The binder, an antibody Fv, covers a largely helical surface of a DUF3791 domain-containing protein from Clostridia. This surface combines hydrophobic side chains, several glutamates and a loop between helices.

Target sequence: MTANPVLLQKKYARIVERFSERQKLSLNDALDCFYHSVTYRLISERVSNLHCMSDEYLMEELISEYDGKI

Starting heavy and light chains: VH: EVQLVESGGSVVQPGRALRLSCAASGIDLDNYMMYWVRQAPGKGLEWLGYIYAKIDLKYYADSVKGRFTISRDNSKNTLYLQMNSLRIEDTAVYYCAKLAEDEDSKSGAMDVWGQGTTVTVSS VL: QSVLTQPRSVSGSPGQSVTISCTGTSSDVRRFPFISWYQQHPGKAPKFMIYDVSKRASGVPDRFSGSKSGNTASLIISGLQAEDEADYYCSSSGPLLRQVFGGGTQLTVL

Predicted complex (target, then binder):
Amino acid sequence: MTANPVLLQKKYARIVERFSERQKLSLNDALDCFYHSVTYRLISERVSNLHCMSDEYLMEELISEYDGKI
Amino acid sequence: EVQLVESGGSVVQPGRALRLSCAASGIDLDNYMMYWVRQAPGKGLEWLGYIYAKIDLKYYADSVKGRFTISRDNSKNTLYLQMNSLRIEDTAVYYCAKLAEDEDSKSGAMDVWGQGTTVTVSS
Amino acid sequence: QSVLTQPRSVSGSPGQSVTISCTGTSSDVRRFPFISWYQQHPGKAPKFMIYDVSKRASGVPDRFSGSKSGNTASLIISGLQAEDEADYYCSSSGPLLRQVFGGGTQLTVL
Repeated sequence: MTANPVLLQKKYARIVERFSERQKLSLNDALDCFYHSVTYRLISERVSNLHCMSDEYLMEELISEYDGKI
Repeated sequence: EVQLVESGGSVVQPGRALRLSCAASGIDLDNYMMYWVRQAPGKGLEWLGYIYAKIDLKYYADSVKGRFTISRDNSKNTLYLQMNSLRIEDTAVYYCAKLAEDEDSKSGAMDVWGQGTTVTVSS
Repeated sequence: QSVLTQPRSVSGSPGQSVTISCTGTSSDVRRFPFISWYQQHPGKAPKFMIYDVSKRASGVPDRFSGSKSGNTASLIISGLQAEDEADYYCSSSGPLLRQVFGGGTQLTVL
């Protein structure tokens, strides 16, 4: 199923906002982290229908990736 | 029909290297996330890592990170596992597997497996 | 690394039902939308049986079913047959689609 590009952009904004709040990062830092992440790359390629997963699920994926670098 | 066939398993001494192959038919390997999984004698399945060639992405299990490398050859539609600095605990049957792709489901399953190739590391 | 715990063995007689459990740590199972099950006969490669917790792969009999409750997924095999004697593995996706297998359960049909 093909995702609507506008809805997907809005979804990314919600994920970044939640990540920023949860990790206590500036929106700019959270944005930079997300768009350079493997999480984003897998969502954008629609691997395993990740683009259909909840904002919370994907935010938790991003947190897991971020913490694993620490 | 999608088929995966592993080869290259043999008996080798500790510290040596070995390259396993996984020949694919019925799919283009570059379009699928491909996994390596092993099974030591009498033991369970252990995920080793994956490659997603479309975006040049590779991940490895901690147990093999730094010693094993996954690669592929587009012209031969073949996946490789290069195993360096082999240890006795690397003795296992090695499988390649394909991540299922299904437009209507959230797949995390490995739907096609090869028959396996046996690696024995002994002194 | 996440751990999926399965019983080492279960047994049943022909025609009975058995349940094979697969338990993750705390809330990890809620993050496992990709719970899958594999059957392995001796000397053979694993066979894909169940995906997305409860969906059967093509050709798998409906006496195989799956469910999840809390942090435990279950494979239920009803109407046991001799050919069901095998090892069964659960699997879940971790972060970035890294995979975790349970330790496996040996099913004996007596």

All structures and binding effects here come from computation, not measurement. Numbering runs sequentially along each chain, without an antibody numbering scheme. Binder residues are marked heavy or light, and all others belong to the target.

Trial 1. Grafting aspartate in place of heavy Ile55 and glutamate in place of light Pro33 onto the starting design improves its predicted grip on the target. The isoleucine packs against Arg41 and Glu45, with a backbone hydrogen bond to Arg41. The aspartate loses these contacts and sits near the like charge of Glu45. Light Glu33 keeps the proline's contact with Tyr57 but not Met53. Neither change explains the gain, which may come from light Arg30 newly engaging Tyr57, Glu60 and Glu61. Both mutations enter the working design.

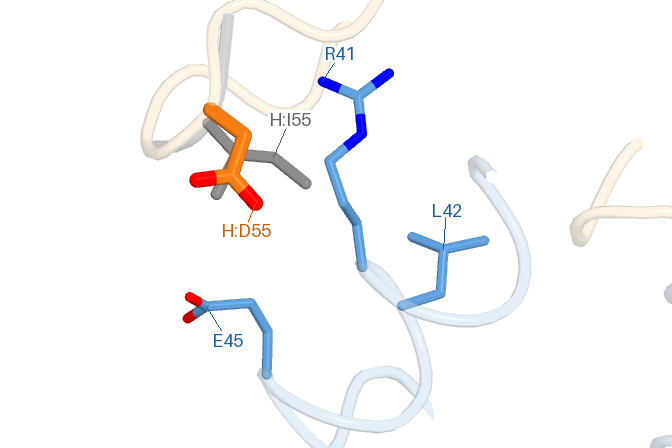
Aspartate (orange) in place of heavy Ile55 (gray), with target Arg41, Leu42 and Glu45 in blue. The close-ups each come from a single predicted structure, whose polar contacts are dashed; some don't hold up in repeat predictions, and the text doesn't count them.

Trial 2. The predicted effect of glutamate in place of heavy Tyr52 and serine in place of heavy Asp104 is strongly detrimental. The tyrosine lies against Glu45 and Val47, while the aspartate only grazes Asn49. Swapping a ring for an acid beside Glu45 is a plausible cause, but the variant cannot be placed reliably. Both mutations are dropped.

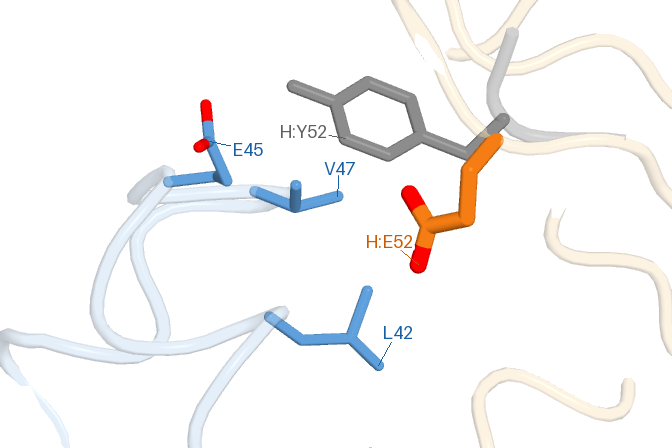
Glutamate in place of heavy Tyr52, laid onto the earlier design's pose, near Leu42, Glu45 and Val47.

Trial 3. Next come aspartate in place of heavy Glu103 and methionine in place of light Ile35. Predicted call: essentially no change in binding. Heavy 103 bonds to Asn49 through its backbone, which a shorter side chain can still do, and light 35 makes no consistent contact either way. Neither is kept.

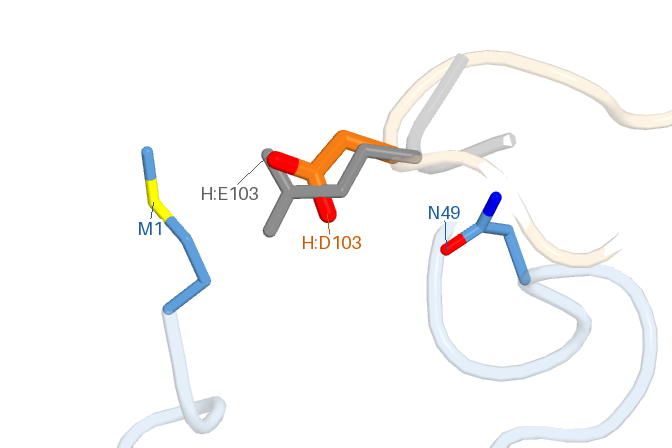
Aspartate in place of heavy Glu103, with Met1 and Asn49.

Trial 4. This variant carries tyrosine in place of heavy Leu99 and leucine in place of light Arg30, and its modelled binding is far weaker than the working design's. The arginine forms a salt bridge with Glu61 and hydrogen bonds with Ser64 and the Glu60 backbone, none of which a leucine side chain can supply. Heavy Leu99 just brushes Val47 and Ser48, where a ring might not fit. With no trustworthy pose, both explanations remain guesses. The pair is discarded.

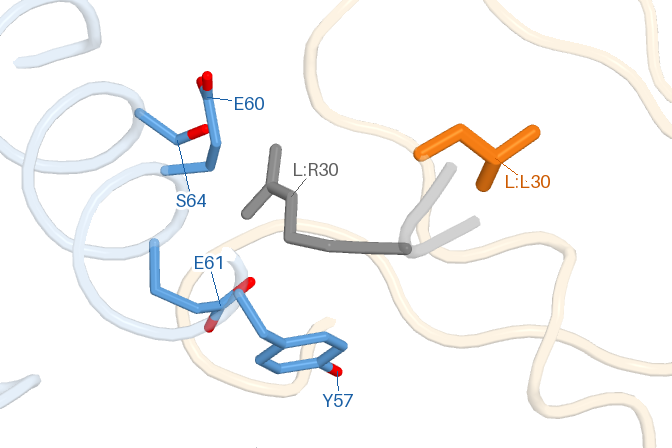
Leucine in place of light Arg30, laid onto the earlier design's pose, near Tyr57, Glu60, Glu61 and Ser64.

Trial 5. Adding asparagine in place of heavy Asp104 and isoleucine in place of light Pro95 loosens the predicted grip. Heavy 104 still scarcely reaches Asn49. The isoleucine keeps the proline's contact with Ser64 and adds Lys69 and Ile70, so the contacts do not explain the loss. Proline may help shape this loop. The working design stands.

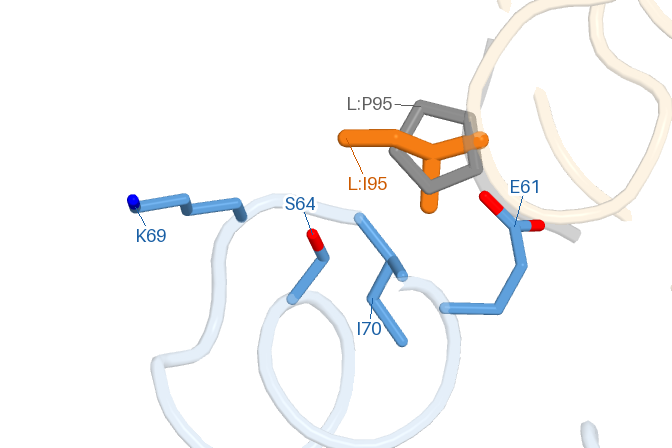
Isoleucine in place of light Pro95, with Glu61, Ser64, Lys69 and Ile70.

Trial 6. The computed effect of lysine in place of light Arg30 and valine in place of light Leu96 is sharply unfavorable. Lysine replaces the arginine's network with a salt bridge to Glu60. Valine retains Val38, Leu42 and the backbone bond to Glu61 but loses Thr39 and Glu65, suggesting it is too short for this site. Either loss could matter, and both mutations are dropped.

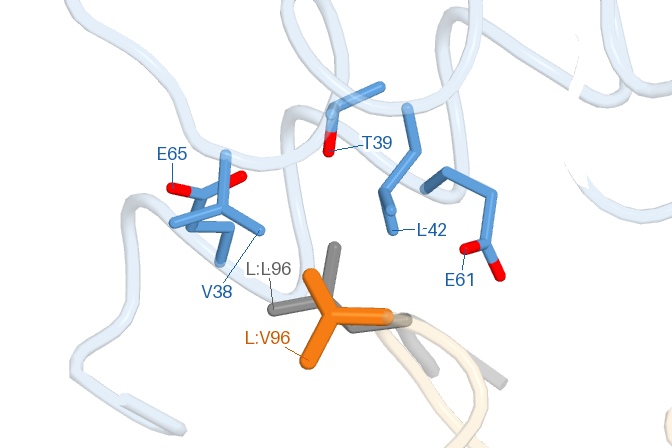
Valine in place of light Leu96, with Val38, Thr39, Leu42, Glu61 and Glu65.

Trial 7. Now phenylalanine in place of light Leu97, alone. Predicted call: reduced binding. The ring keeps the leucine's contacts with Val47, Ser48 and Leu50 and adds Leu42. The heavy chain gains contacts with Leu42 and Ser48 but loses the heavy Lys54 salt bridge to Glu45 and the heavy Glu103 bond to Asn49. The extra bulk may disturb its neighbors' fit. Leucine stays.

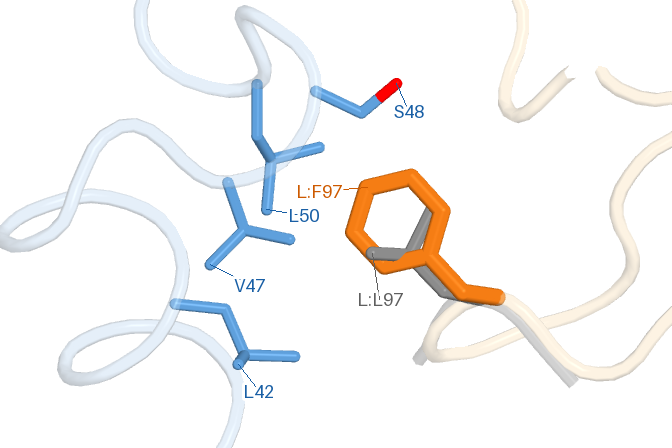
Phenylalanine in place of light Leu97, with Leu42, Val47, Ser48 and Leu50.

Trial 8. With valine in place of heavy Tyr52 and isoleucine in place of heavy Glu103, expected binding falls far below the working design's. Valine probably cannot span Glu45 and Val47 as tyrosine does, while isoleucine could in principle keep the backbone bond to Asn49. The pose is too uncertain to check either idea. Neither is retained.

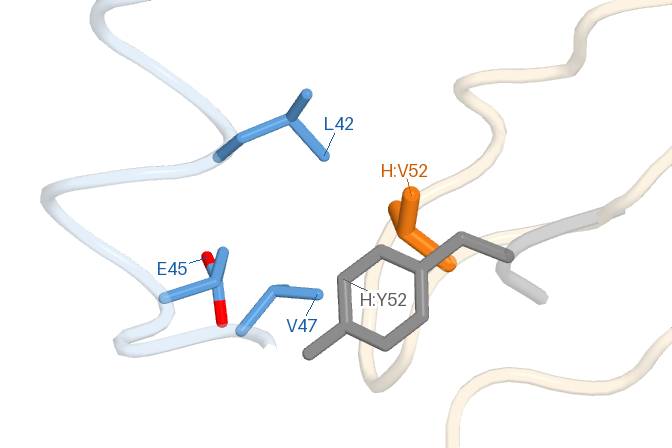
Valine in place of heavy Tyr52, with Leu42, Glu45 and Val47.

Trial 9. Grafting threonine in place of heavy Ser107 and leucine in place of light Phe34 onto the working design tightens its predicted grip. Where the serine hardly meets Ser48, threonine hydrogen-bonds to it through both backbone and side chain, perhaps because its branching steadies the loop. Leucine contacts Met53 as phenylalanine does. Heavy Tyr52 gains Leu42, while the heavy Lys54 salt bridge and heavy Glu103 bond disappear. The Ser48 bonds are a plausible source of the gain, though the mutations are not tested separately. Both are carried forward.

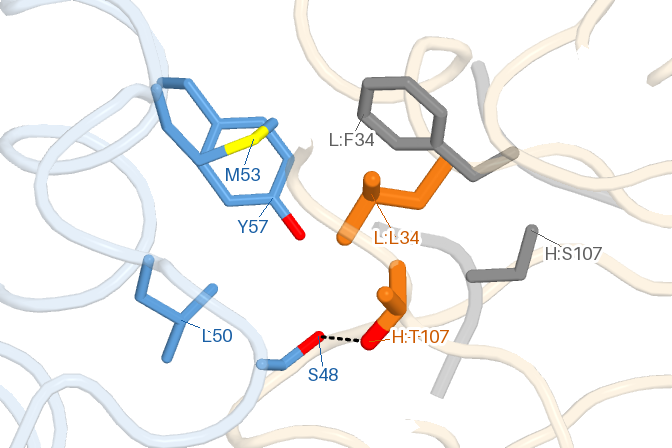
Leucine in place of light Phe34 and threonine in place of heavy Ser107, with Ser48, Leu50, Met53 and Tyr57.

Trial 10. The modelled effect of histidine in place of heavy Tyr52 and lysine in place of heavy Asp55 is detrimental. Histidine preserves the tyrosine's Glu45 hydrogen bond and Val47 contact but misses Leu42. The aspartate by now forms a salt bridge with Arg41, whereas lysine merely rests against that like-charged residue. Both losses could contribute, as could contacts the light chain gives up. The pair is set aside.

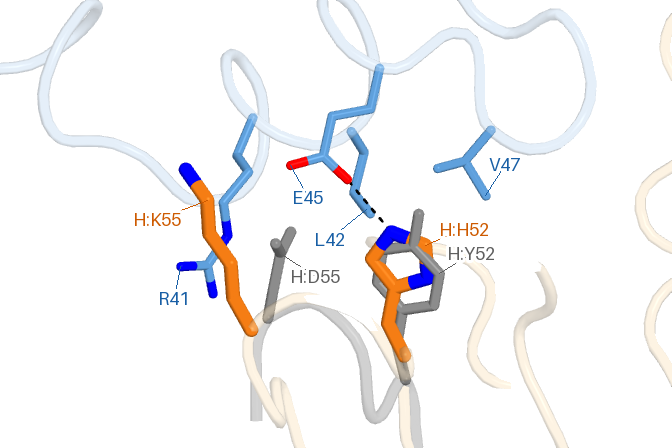
Histidine in place of heavy Tyr52 and lysine in place of heavy Asp55, with Arg41, Leu42, Glu45 and Val47.

Trial 11. Next is proline in place of heavy Lys106. Predicted call: enhanced binding. Proline keeps the lysine's packing on Cys52 and Met53 while giving up Asn49, and light Arg98 picks up Ile70. A rigid, uncharged ring may suit these nonpolar neighbors and hold the loop in its bound shape. It joins the working design.

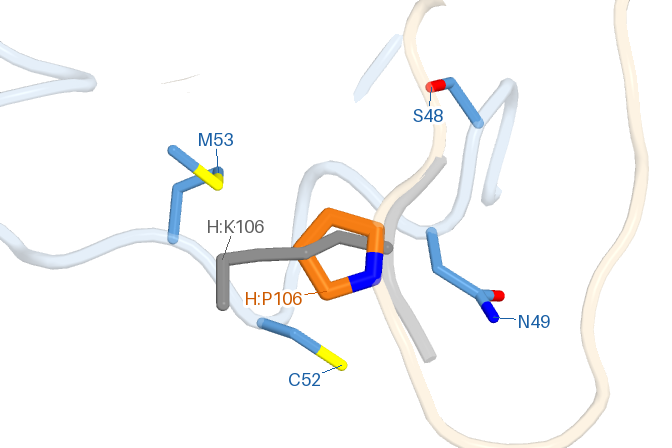
Proline in place of heavy Lys106, with Ser48, Asn49, Cys52 and Met53.

Trial 12. For isoleucine in place of heavy Ser105, computed binding is on par with the working design's. Both residues bond to Asn49 through the backbone, so the side chain seems to matter little. Serine stays.

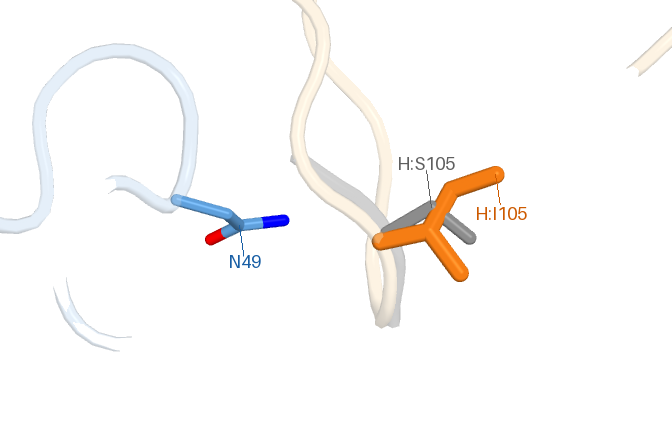
Isoleucine in place of heavy Ser105, beside Asn49.

Trial 13. Introducing glycine in place of both light Arg30 and light Leu96 greatly loosens the predicted grip. The arginine's salt bridges, now with Glu56 and Glu60, vanish. So does the leucine's packing on Val38, Thr39, Leu42, Glu65 and Ile70, leaving only the backbone bond to Glu61. Emptying that largely nonpolar site is probably costly. Both mutations are dropped.

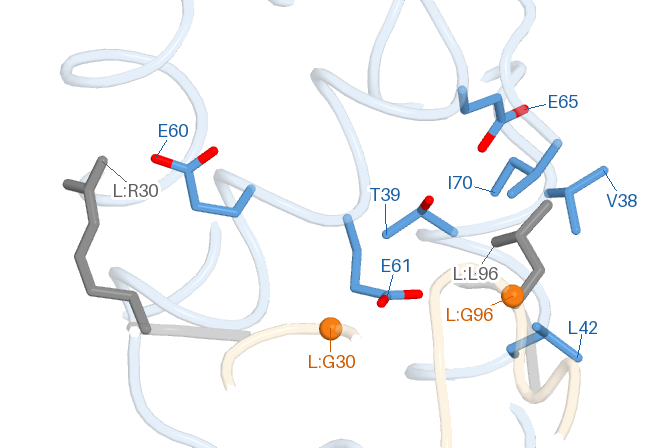
Glycine in place of light Leu96 and light Arg30, with Val38, Thr39, Leu42, Glu60, Glu61, Glu65 and Ile70.

Trial 14. The predicted effect of arginine in place of heavy Ser105 and histidine in place of light Arg30 is neutral. Heavy 105 again keeps its backbone bond to Asn49. Histidine only skims Tyr57 and Glu60, losing the salt bridges but also an unfavorable proximity to Arg22. Light Arg30 thus looks replaceable here, which points toward light Leu96 as the larger loss in trial 13. Neither mutation is kept.

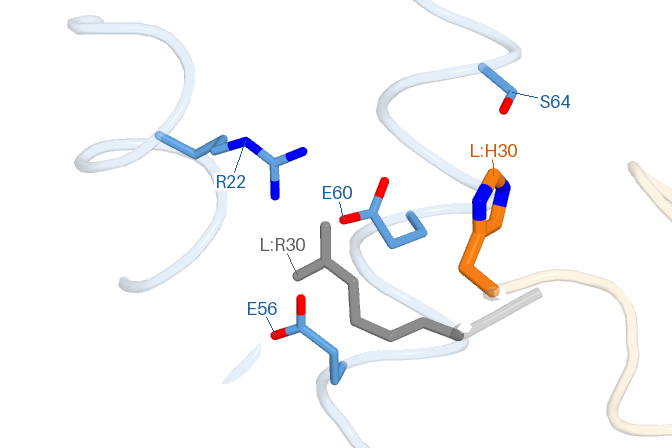
Histidine in place of light Arg30, with Arg22, Glu56, Glu60 and Ser64.

Trial 15. Here, phenylalanine in place of light Leu34 and arginine in place of light Ser93. Predicted call: greatly reduced binding. The restored ring still contacts Met53. Arginine trades the serine's backbone bond to Tyr57 for hydrogen bonds with Ser48 and Tyr57, while heavy Tyr52 loses Leu42 and its Glu45 hydrogen bond, and heavy Leu99 loses Ser48. Two larger side chains may crowd the interface, despite some new contacts elsewhere. Both are dropped.

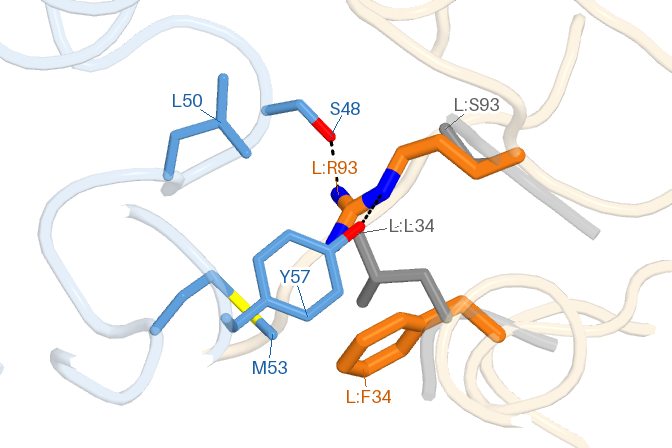
Arginine in place of light Ser93 and phenylalanine in place of light Leu34, with Ser48, Leu50, Met53 and Tyr57.

The best design overall comes from trial 11 and carries heavy Asp55, Pro106 and Thr107 with light Glu33 and Leu34. It is predicted to bind far better than the start, with a confidently modelled interface.

Final heavy and light chains: VH: EVQLVESGGSVVQPGRALRLSCAASGIDLDNYMMYWVRQAPGKGLEWLGYIYAKDDLKYYADSVKGRFTISRDNSKNTLYLQMNSLRIEDTAVYYCAKLAEDEDSPTGAMDVWGQGTTVTVSS VL: QSVLTQPRSVSGSPGQSVTISCTGTSSDVRRFELISWYQQHPGKAPKFMIYDVSKRASGVPDRFSGSKSGNTASLIISGLQAEDEADYYCSSSGPLLRQVFGGGTQLTVL

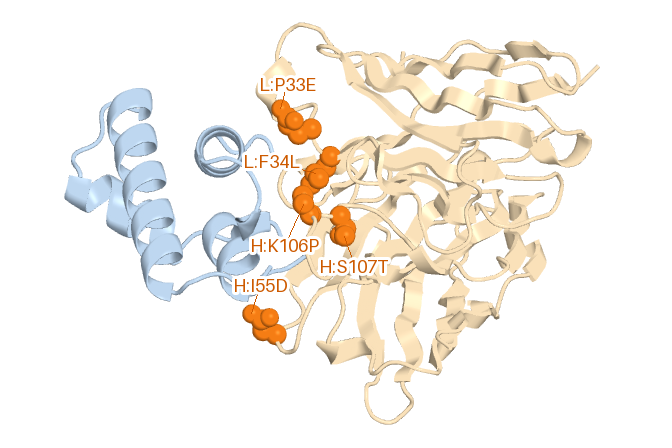
The final complex, with the target pale blue, the binder pale orange and side chains that differ from the start as orange spheres.

For this target, the predictions favor well-fitted hydrophobic side chains: light Leu96 against Val38, Thr39 and Leu42, light Leu97 against Val47 and Leu50, and heavy Tyr52 covering Leu42 and Val47 while bonding to Glu45. They favor a heavy-chain loop that hydrogen-bonds to Ser48 and Asn49, with threonine at heavy 107 and proline at heavy 106 against Cys52 and Met53. Heavy 103 and 105 bond through the backbone and tolerate some substitution. Complementary charges complete the interface, with heavy Asp55 facing Arg41 and light Arg30 and Arg31 facing Glu56, Glu60 and Glu61, though light Arg30 appears negotiable.

The predictions argue against enlarging light Leu97. Less certainly, since these mutations come in pairs, they disfavor shrinking light Leu96, replacing heavy Tyr52 or light Pro95, placing a positive charge beside Arg41, and adding bulk at light 34, light 93 or heavy 99.